Mutating a minibinder against a Shimia lipoprotein

The target is a putative outer membrane lipoprotein from Shimia, possibly just one domain of it: MRFFGFRPIALGLCGLLSTPGAWALSPDEICSQMQAAYGVPAESCPLLTSEPVPAAQTPAASALPDDIEESHIFFPSGGARLDDTAKVKLATVAAVLESTPMRTACLRLTGHSDTIGSAQANQALALRRAEAVAEALKISLTDKSRILDVRSLGETLPLPDIPSNSRRNRRVTIEAKTCP

The starting binder has 93 residues: SKPEKLFKELDEAASKLDAKAFKKVVGEILADMMEAVRKNDEESEEILEEYLELIGKKGKSIIKKIKKSAEMIKIAEKGLNLAHDIIELKKSQ

Predicted structure:
């Protein structure tokens, strides 16, 4: 587990002018999502009053068709290689993203694994899977910067109603939102 | 500690497959993590570290309890993504 051996970053005030990552959420965006998803009152998220959040931050996560939203790209054991089924699925996702209604959609990719092997190895493997999906999508996307975040949850979130060691947990999920 | 108390409540909601209670407790955990980021002092750093430890130690057991519920798995997935986003926010300080 990574500790915050936190060194003060001298750019704390200047951090308003630079963001560490393109998907990186501001305090207000995080609090807005906490309110929407969990009903957390505004008073429980004290960063909400520091700066007005533009209304355009409503996620476009539901803008993809249902058969594309929460698309799962599945993987064989022990690797990050995309098979032909995965390549076809990704070509379909890219085609939807290049359509006129979807031109403002940006992506987050989250890798997952089954529970075979160490949690640390599975964290790294799931990240490599998400990176392979990102690379494949970039082949078809005109604007490659639309892939904002590539992350891993490793083995921590198996699919419901299947064994945690099932091959169906070796997957990458695709989320969409309105580009910043 | 408050993190231990909330994880006990989370575990209890998971055991009962009580999606409403589970969702409420996830929200409380996330709110407490955000307050710790806002305070940005040594005590708050320890609170965040405790949450990360509890997620690592108890997360797998809790997920195993809820894995038959698509609703509760989606609640947990969103919560884990937001917890990760809060930690990334902390790193940017």
């Amino acid at each position: 587990m990574r500790f915050f051996g936190f060194r003060p970053i001298a750019l704390g005030l200047c951090g308003l002018l630079s963001t560490p990552g393109a998907w990186a959420l501001s305090p207000d965006e995080i609090c807005s999502q906490m309110q929407a998803a969990y009903g957390v009152p505004a008073e429980s998220c004290p960063l909400l009053t520091s700066e007005p959040v533009p209304a355009a931050q409503t996620p476009a996560a539901s803008a993809l068709p249902d058969d594309i939203e929460e698309s799962h790209i599945f993987f064989p054991s022990g690797g990050a290689r995309l098979d032909d089924t995965a390549k076809v699925k990704l070509a379909t996702v890219a085609a939807v993203l290049e359509s006129t209604p979807m031109r403002t959609a940006c992506l987050r990719l989250t890798g997952h694994s089954d529970t075979i092997g160490s949690a640390q190895a599975n964290q790294a493997l799931a990240l490599r899977r998400a990176e392979a999906v990102a690379e494949a999508l970039k082949i078809s996307l005109t604007d490659k910067s639309r892939i904002l975040d590539v992350r891993s949850l490793g083995e921590t979130l198996p699919l419901p109603d299947i064994p945690s060691n099932s091959r169906r947990n070796r997957r990458v999920t695709i989320e969409a939102k309105t580009c910043p | 500690s408050k993190p231990e108390k909330l994880f006990k409540e989370l575990d209890e909601a998971a055991s009962k497959l009580d999606a409403k209670a589970f969702k409420k407790v996830v929200g409380e955990i996330l709110a407490d993590m955000m307050e710790a980021v806002r305070k940005n002092d040594e005590e708050s750093e320890e609170i965040l570290e405790e949450y990360l430890e509890l997620i690592g130690k108890k997360g797998k057991s809790i997920i195993k309890k809820i894995k038959k519920s698509a609703e509760m798995i989606k609640i947990a997935e969103k919560g884990l993504n937001l917890a990760h986003d809060i930690i990334e926010l902390k790193k940017s300080q």

All structures and binding outcomes here are computer predictions, not measurements.

Do Met34→Glu and Asp85→Pro strengthen the hold of the starting binder, our template until a mutant beats it? Its Met34, in helix 2, rests on target Pro27, Ile30 and Met34, while Asp85, in helix 4, forms salt bridges with target Arg108 and Arg151. No, predicted binding gets weaker, and the mutant has no reliable placement. A charge against greasy side chains and a proline inside a helix are both plausible causes.

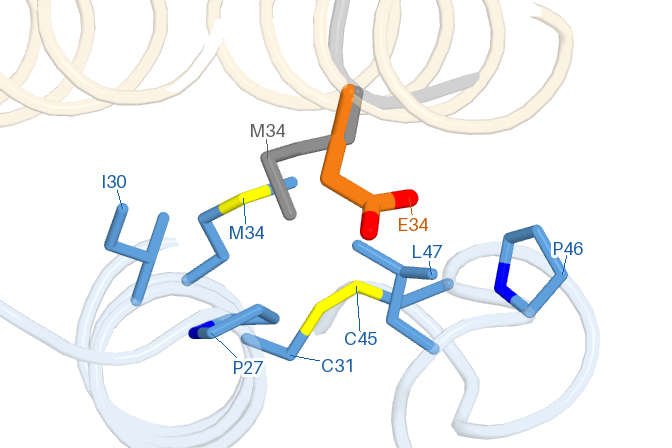
Met34→Glu overlaid on the template's pose near target Pro27, Ile30 and Met34, with the old side chain gray, the new one orange and target residues blue. These views use one predicted model apiece and draw its polar contacts as dashes; the discussion ignores those that don't recur across predictions.

True or false: His84→Gln with Asp85→Trp binds less tightly than the template. Binder His84 only grazes target Arg151, and Asp85 has its salt bridges plus contacts with target Leu25 and Ile30. False; predicted binding is far tighter, and this becomes the template. The binder shifts, with Gln84 hydrogen-bonding to target Lys89 and the His72 backbone, and Trp85 lying against target Ala24, Leu25, Ile30, His72 and Phe74. The new placement may matter as much as either side chain.

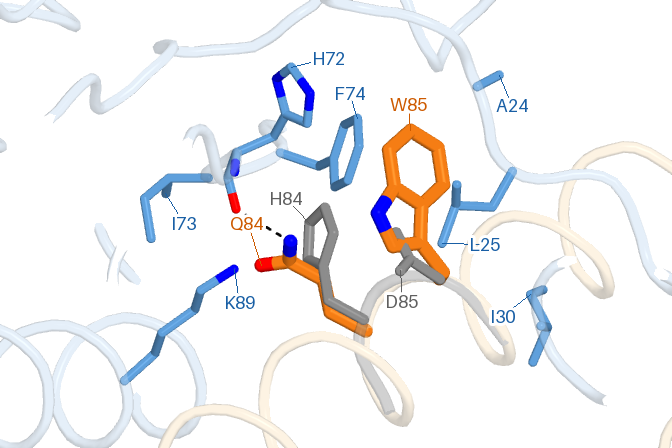
Asp85→Trp and His84→Gln, with the old binder overlaid on the new pose, near target Leu25, His72, Phe74 and Lys89.

Are Glu35→Arg and Gln84→His expected to increase affinity? Binder Glu35 touches target Pro46, and Gln84 makes those hydrogen bonds while leaning on target Phe74. No, a decrease is expected. Arg35 finds no lasting partner, and His84 merely rests on target Lys89. The missing hydrogen bonds could explain it, though the mutation at 35 may contribute.

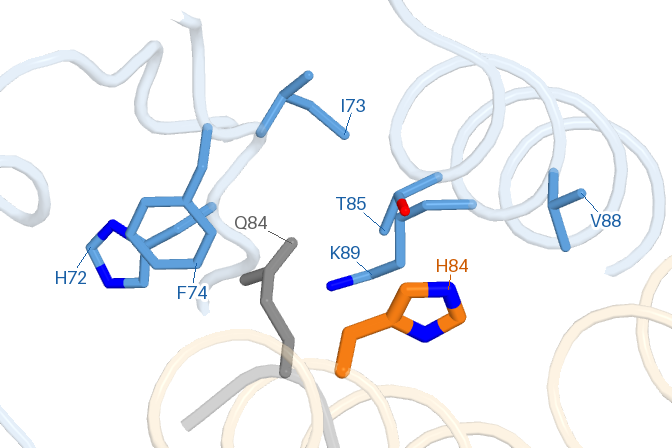
Gln84→His near target His72, Phe74 and Lys89.

Is Leu30→Ala with Glu77→Gln better, worse or a tie? Binder Leu30, in helix 2, sits against target Met34 and Tyr38, and Glu77, in helix 4, against target Thr92 and Val96. Far worse, by prediction, with no dependable docking. Alanine probably leaves a gap in the hydrophobic packing, but the lost charge could also matter.

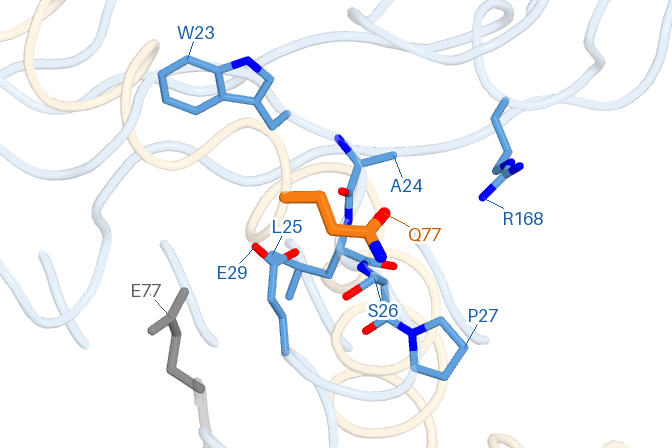
Glu77→Gln overlaid on the template's pose, with target Trp23, Leu25, Glu29 and Arg168.

Would Leu30→Phe and Lys74→Tyr compromise the hold? Binder Leu30 lies on target Met34 and Tyr38, and Lys74, in helix 4, pairs with target Asp67. Yes, severely, in the prediction. Phe30 keeps the same partners, while Tyr74 reaches target Ala60, Leu64 and Asp67 but cannot form a salt bridge. Binder Lys78 also loses its hydrogen bond to target Gln33. The added bulk apparently fails to repay those polar losses.

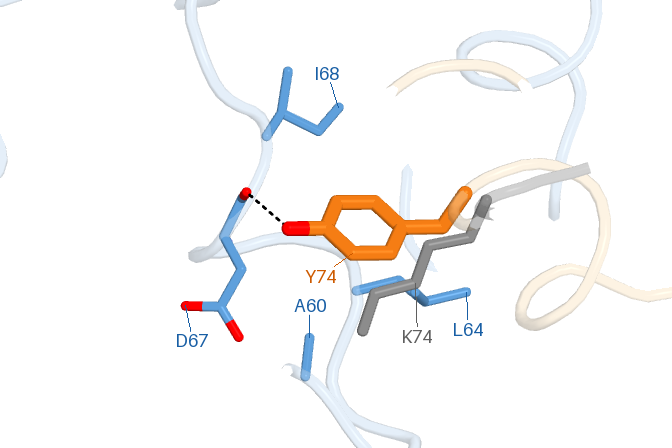
Lys74→Tyr near target Ala60, Leu64 and Asp67.

Should we worry about Arg38→Met and Glu88→Trp? Binder Arg38, in helix 2, touches target Pro46 and Leu47. Glu88, in helix 4, contacts target Phe74 and Arg168 and forms a salt bridge with Arg167. Yes, binding is predicted to worsen sharply, leaving the complex uncertain. Replacing an acid beside two arginines with a bulky neutral ring is one likely cause.

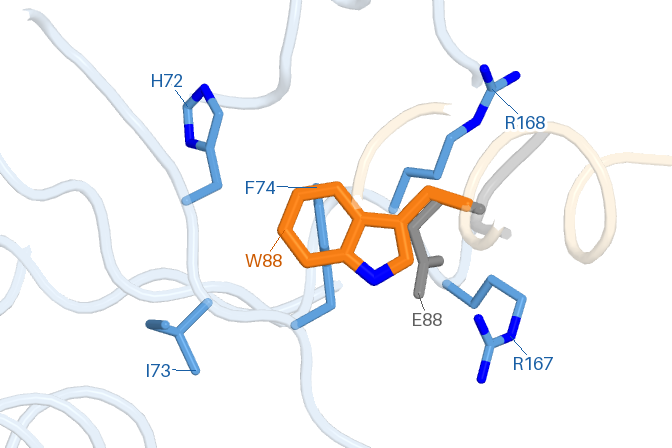
Glu88→Trp overlaid on the template's pose near target Phe74, Arg167 and Arg168.

Do Lys74→Ile and Leu80→Gln strengthen the grip? Binder Lys74 has its salt bridge to target Asp67, and Leu80, also in helix 4, leans on target Thr92. No, predicted binding gets much weaker, and no trustworthy arrangement emerges. Isoleucine cannot pair with an acid and glutamine makes a greasy contact polar, so either could be responsible.

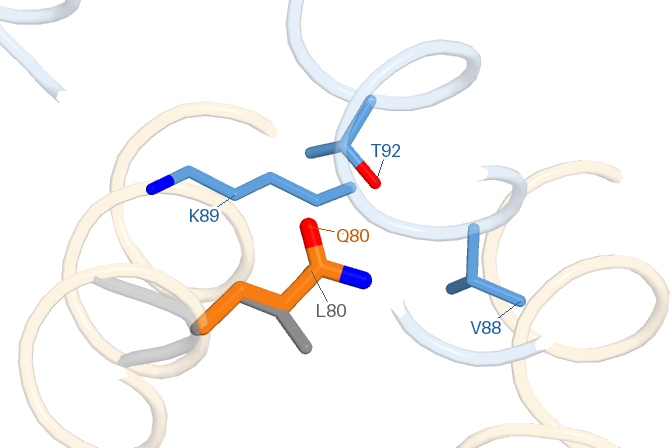
Leu80→Gln overlaid on the template's pose near target Val88, Lys89 and Thr92.

True or false: Ile55→Leu with Glu88→Asp binds less tightly. Binder Ile55, in helix 3, meets target Thr85 and Val88, while Glu88 pairs with target Arg167. True, and by a wide predicted margin, with no clear binding position. Both mutations preserve chemistry, so geometry may be the issue: aspartate has a shorter reach, and leucine branches differently.

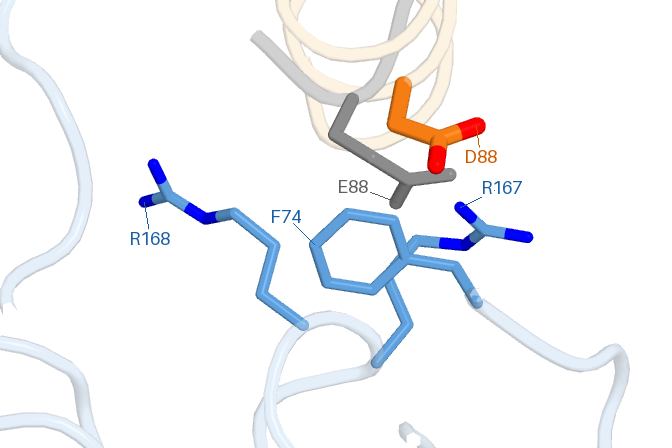
Glu88→Asp overlaid on the template's pose near target Phe74, Arg167 and Arg168.

Are Ala70→Pro and Ser92→Asp expected to raise affinity? At opposite ends of binder helix 4, Ala70 touches target Pro101 and Ser92 hydrogen-bonds to target Arg168. Yes, an increase is expected, and this is the new template. Pro70 contacts both Ser99 and Pro101 on the target, and Asp92 forms salt bridges with target Arg167 and Arg168. Proline often suits the start of a helix and an acid complements the arginines, so both may help.

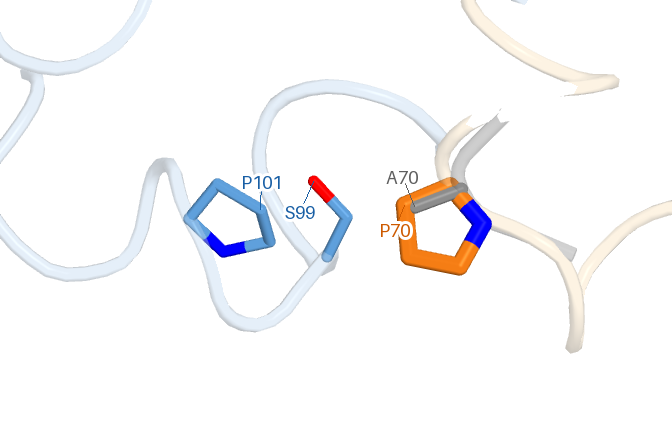
Ala70→Pro beside target Ser99 and Pro101.

Better, worse or a tie for Arg38→Thr with Glu88→Pro? Binder Arg38 rests on target Pro46, and Glu88 now holds target Arg167 through both a salt bridge and a backbone hydrogen bond. The prediction is much worse, without a credible complex. Proline removes the charge and probably distorts helix 4, though threonine's share is unknown.

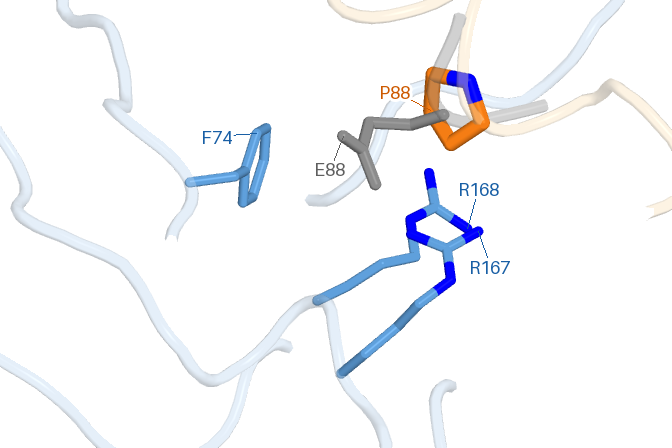
Glu88→Pro overlaid on the template's pose near target Phe74, Arg167 and Arg168.

Would Ala21→Lys and Arg38→Gln loosen the hold? Both sit in binder helix 2, where Ala21 has no regular target partner and Arg38 touches target Pro46. Yes, the modelled hold weakens. Lys21 stays out of contact, Gln38 meets target Pro46 and Leu47, and the binder shifts, trading some helix 3 contacts for others. These changes offer no clear explanation.

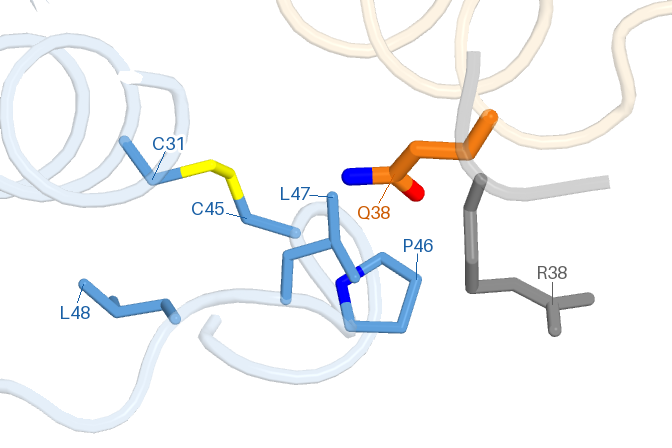
Arg38→Gln near target Cys45, Pro46 and Leu47.

Might Leu82→Thr and Ile86→Val wreck binding? In binder helix 4, Leu82 nestles among target Ile30, Gln33, Met34 and Tyr38, and Ile86 also touches target Ile30. Yes, a steep decline is predicted, with no convincing fit. Shrinking both side chains probably leaves this largely hydrophobic face poorly covered.

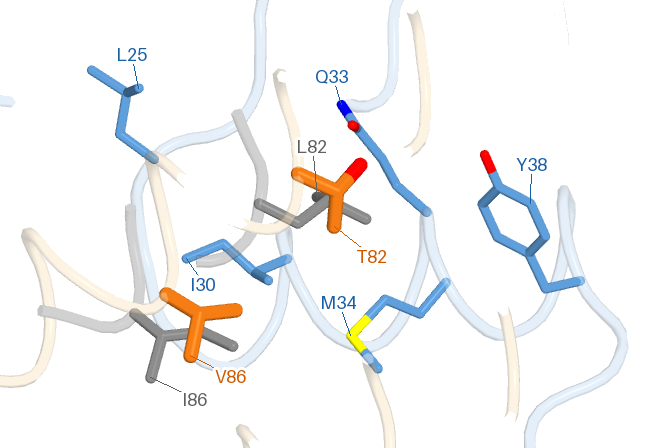
Leu82→Thr and Ile86→Val near target Ile30, Gln33, Met34 and Tyr38.

Do Gly79→Arg and Glu88→Tyr tighten binding? The backbone of binder Gly79, in helix 4, hydrogen-bonds to target Tyr38, and Glu88 engages target Arg167 and Phe74. No, predicted binding is far weaker and the placement unresolved. Arginine may not fit where the backbone comes so close to the target, and tyrosine cannot keep the salt bridge.

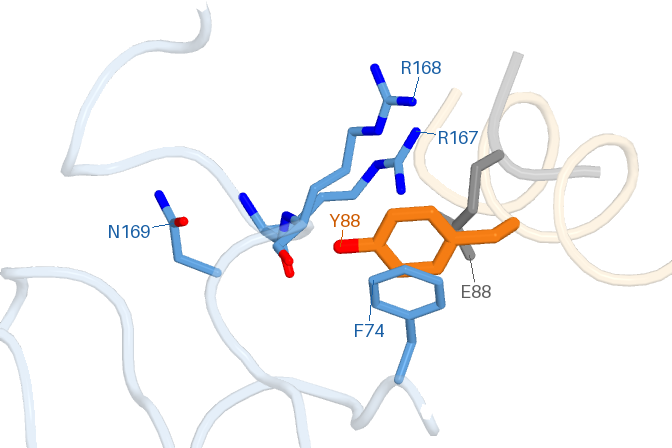
Glu88→Tyr overlaid on the template's pose near target Phe74, Arg167 and Arg168.

True or false: Lys67→Gln with Gln84→Phe binds less tightly. Binder Lys67, in helix 3, just brushes target Ala95, while Gln84 hydrogen-bonds to target His72 and Lys89. False; it is predicted to bind more tightly and takes over as the template. Gln67 touches target Ser99 and hydrogen-bonds to Thr100, including backbone to backbone. Phe84 lies on target Thr85, Val88 and Lys89, and binder Leu52 and Ile63 gain contacts along that same target helix. Hydrogen bonds at 84 therefore seem dispensable given enough packing, though Gln67 may be compensating.

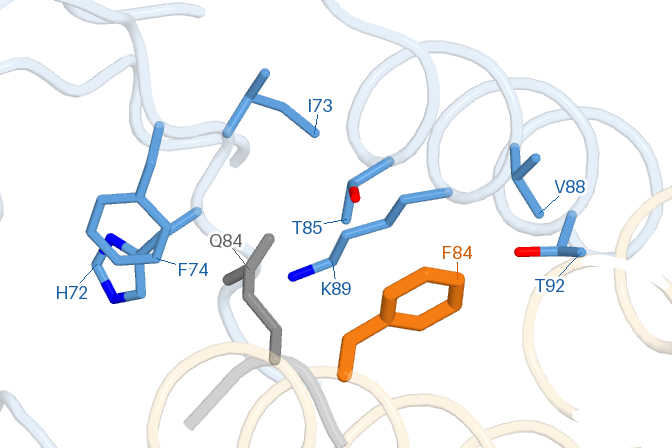
Gln84→Phe near target Thr85, Val88 and Lys89.

Are Leu82→Ile and Leu89→Val expected to increase affinity? Binder Leu82 contacts target Ile30, Gln33, Met34 and Tyr38, and Leu89, further along helix 4, covers target Pro27 and Ile30. No, little change is expected, so the template stays. Ile82 keeps only target Gln33 and Met34, and Val89 makes just glancing contacts. Staying hydrophobic may be enough here, even with thinner packing.

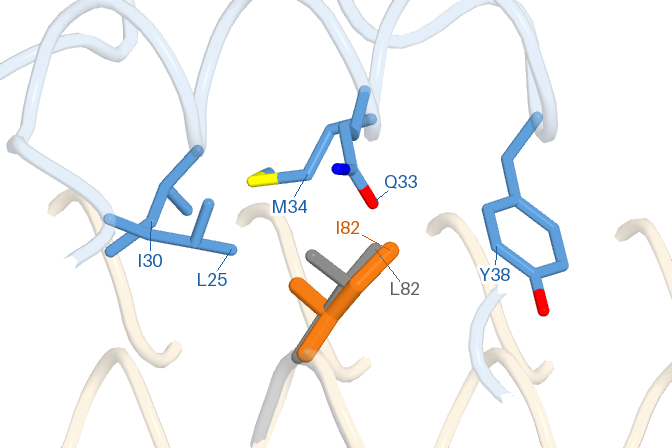
Leu82→Ile near target Ile30, Gln33, Met34 and Tyr38.

Where does Leu82→His with Glu88→Tyr land: better, worse or a tie? Binder Leu82 sits in its mostly greasy patch, and Glu88 pairs with target Arg167. It is predicted to be far worse, with no well-defined docking. Like threonine, histidine brings polarity to position 82, but Tyr88 has already appeared in a poor mutant, so the blame cannot be divided.

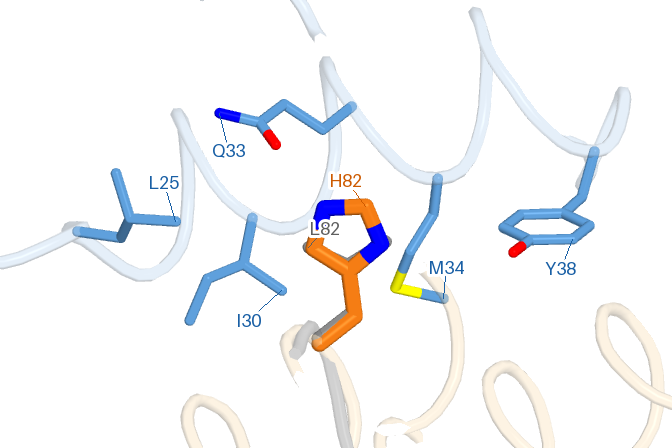
Leu82→His overlaid on the template's pose near target Ile30, Met34 and Tyr38.

Would Lys5→Arg and Trp85→Asp compromise the hold? Binder Lys5, in helix 1, has no steady partner on the target, whereas Trp85 spans target Ala24, Leu25, Ile30, His72 and Phe74. Probably not; the predicted hold stays about the same, and the template is kept. Arg5 remains out of contact, Asp85 still touches target Leu25 and Ile30, and binder Asn81 gains a hydrogen bond to target Ser71. For all its contacts, tryptophan appears unnecessary in this background, which cautions against crediting it alone for the earlier jump.

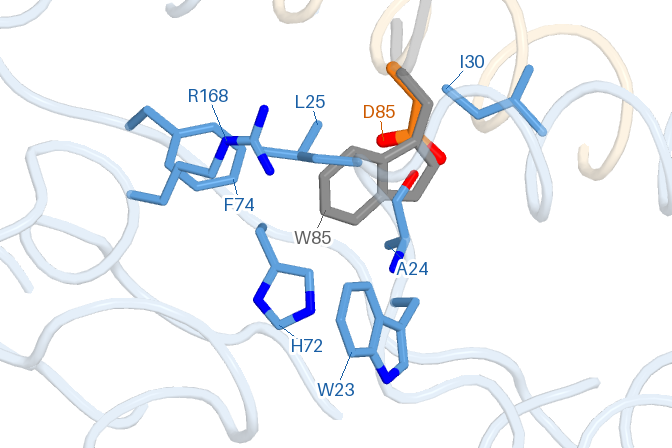
Trp85→Asp near target Leu25, Ile30, His72 and Phe74.

Should Glu77→Asp and Asp92→Tyr worry us? Binder Glu77 rests on target Ile68 and hydrogen-bonds to the backbone of target Glu69, while Asp92 pairs with target Arg167 and Arg168. Yes, predicted binding falls steeply. Asp77 loses the hydrogen bond, Tyr92 touches the arginines without any salt bridge, and binder Glu88 loses its bonds to target Arg167 too. Shorter reach at 77 and lost charge at 92 probably both hurt.

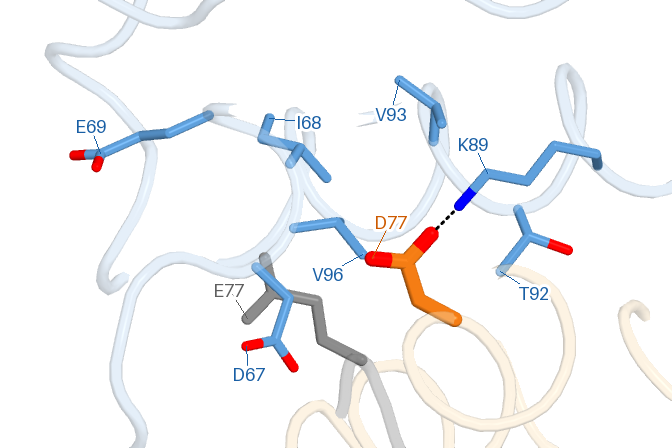
Glu77→Asp near target Ile68, Glu69 and Val96.

The best design overall carries Lys67→Gln, Ala70→Pro, His84→Phe, Asp85→Trp and Ser92→Asp. It is predicted to bind far better than the start, with a confidently modelled interface: SKPEKLFKELDEAASKLDAKAFKKVVGEILADMMEAVRKNDEESEEILEEYLELIGKKGKSIIKKIQKSPEMIKIAEKGLNLAFWIIELKKDQ

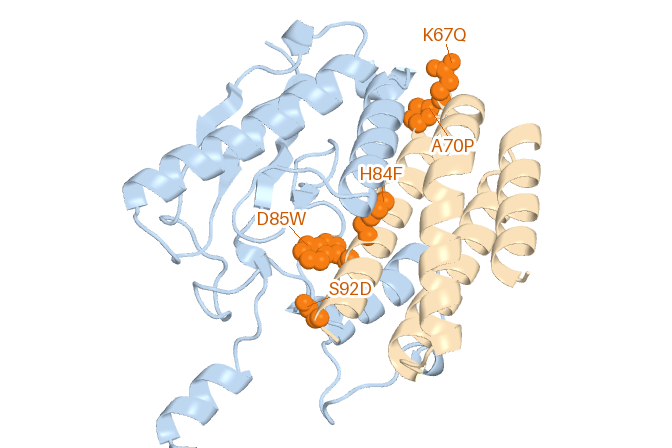
The final complex, with the target pale blue, the binder pale orange and side chains that differ from the start as orange spheres.

So what does this target want? Mutations came in pairs, so single positions are inferences, but the predictions favor an interface built on binder helix 4, flanked by helices 2 and 3. They favor hydrophobic side chains over target Ile30, Met34 and Tyr38, with leucine at binder position 30, leucine or isoleucine at 82 and isoleucine at 86, and glycine at 79 close to target Tyr38. Binder Phe84, Leu80, Ile55 and Ile63 cover the target helix from Thr85 to Val96, with Gln67 and Pro70 meeting the stretch just beyond. Positions 85 and 89 look more forgiving.

The predictions also favor acids facing target Arg167 and Arg168, namely binder Glu88 and Asp92, along with a full-length glutamate at 77 and lysine at 74. They argue against shortening or neutralizing these charged side chains, putting polar residues at 82, crowding 79, or placing proline in the body of helix 4.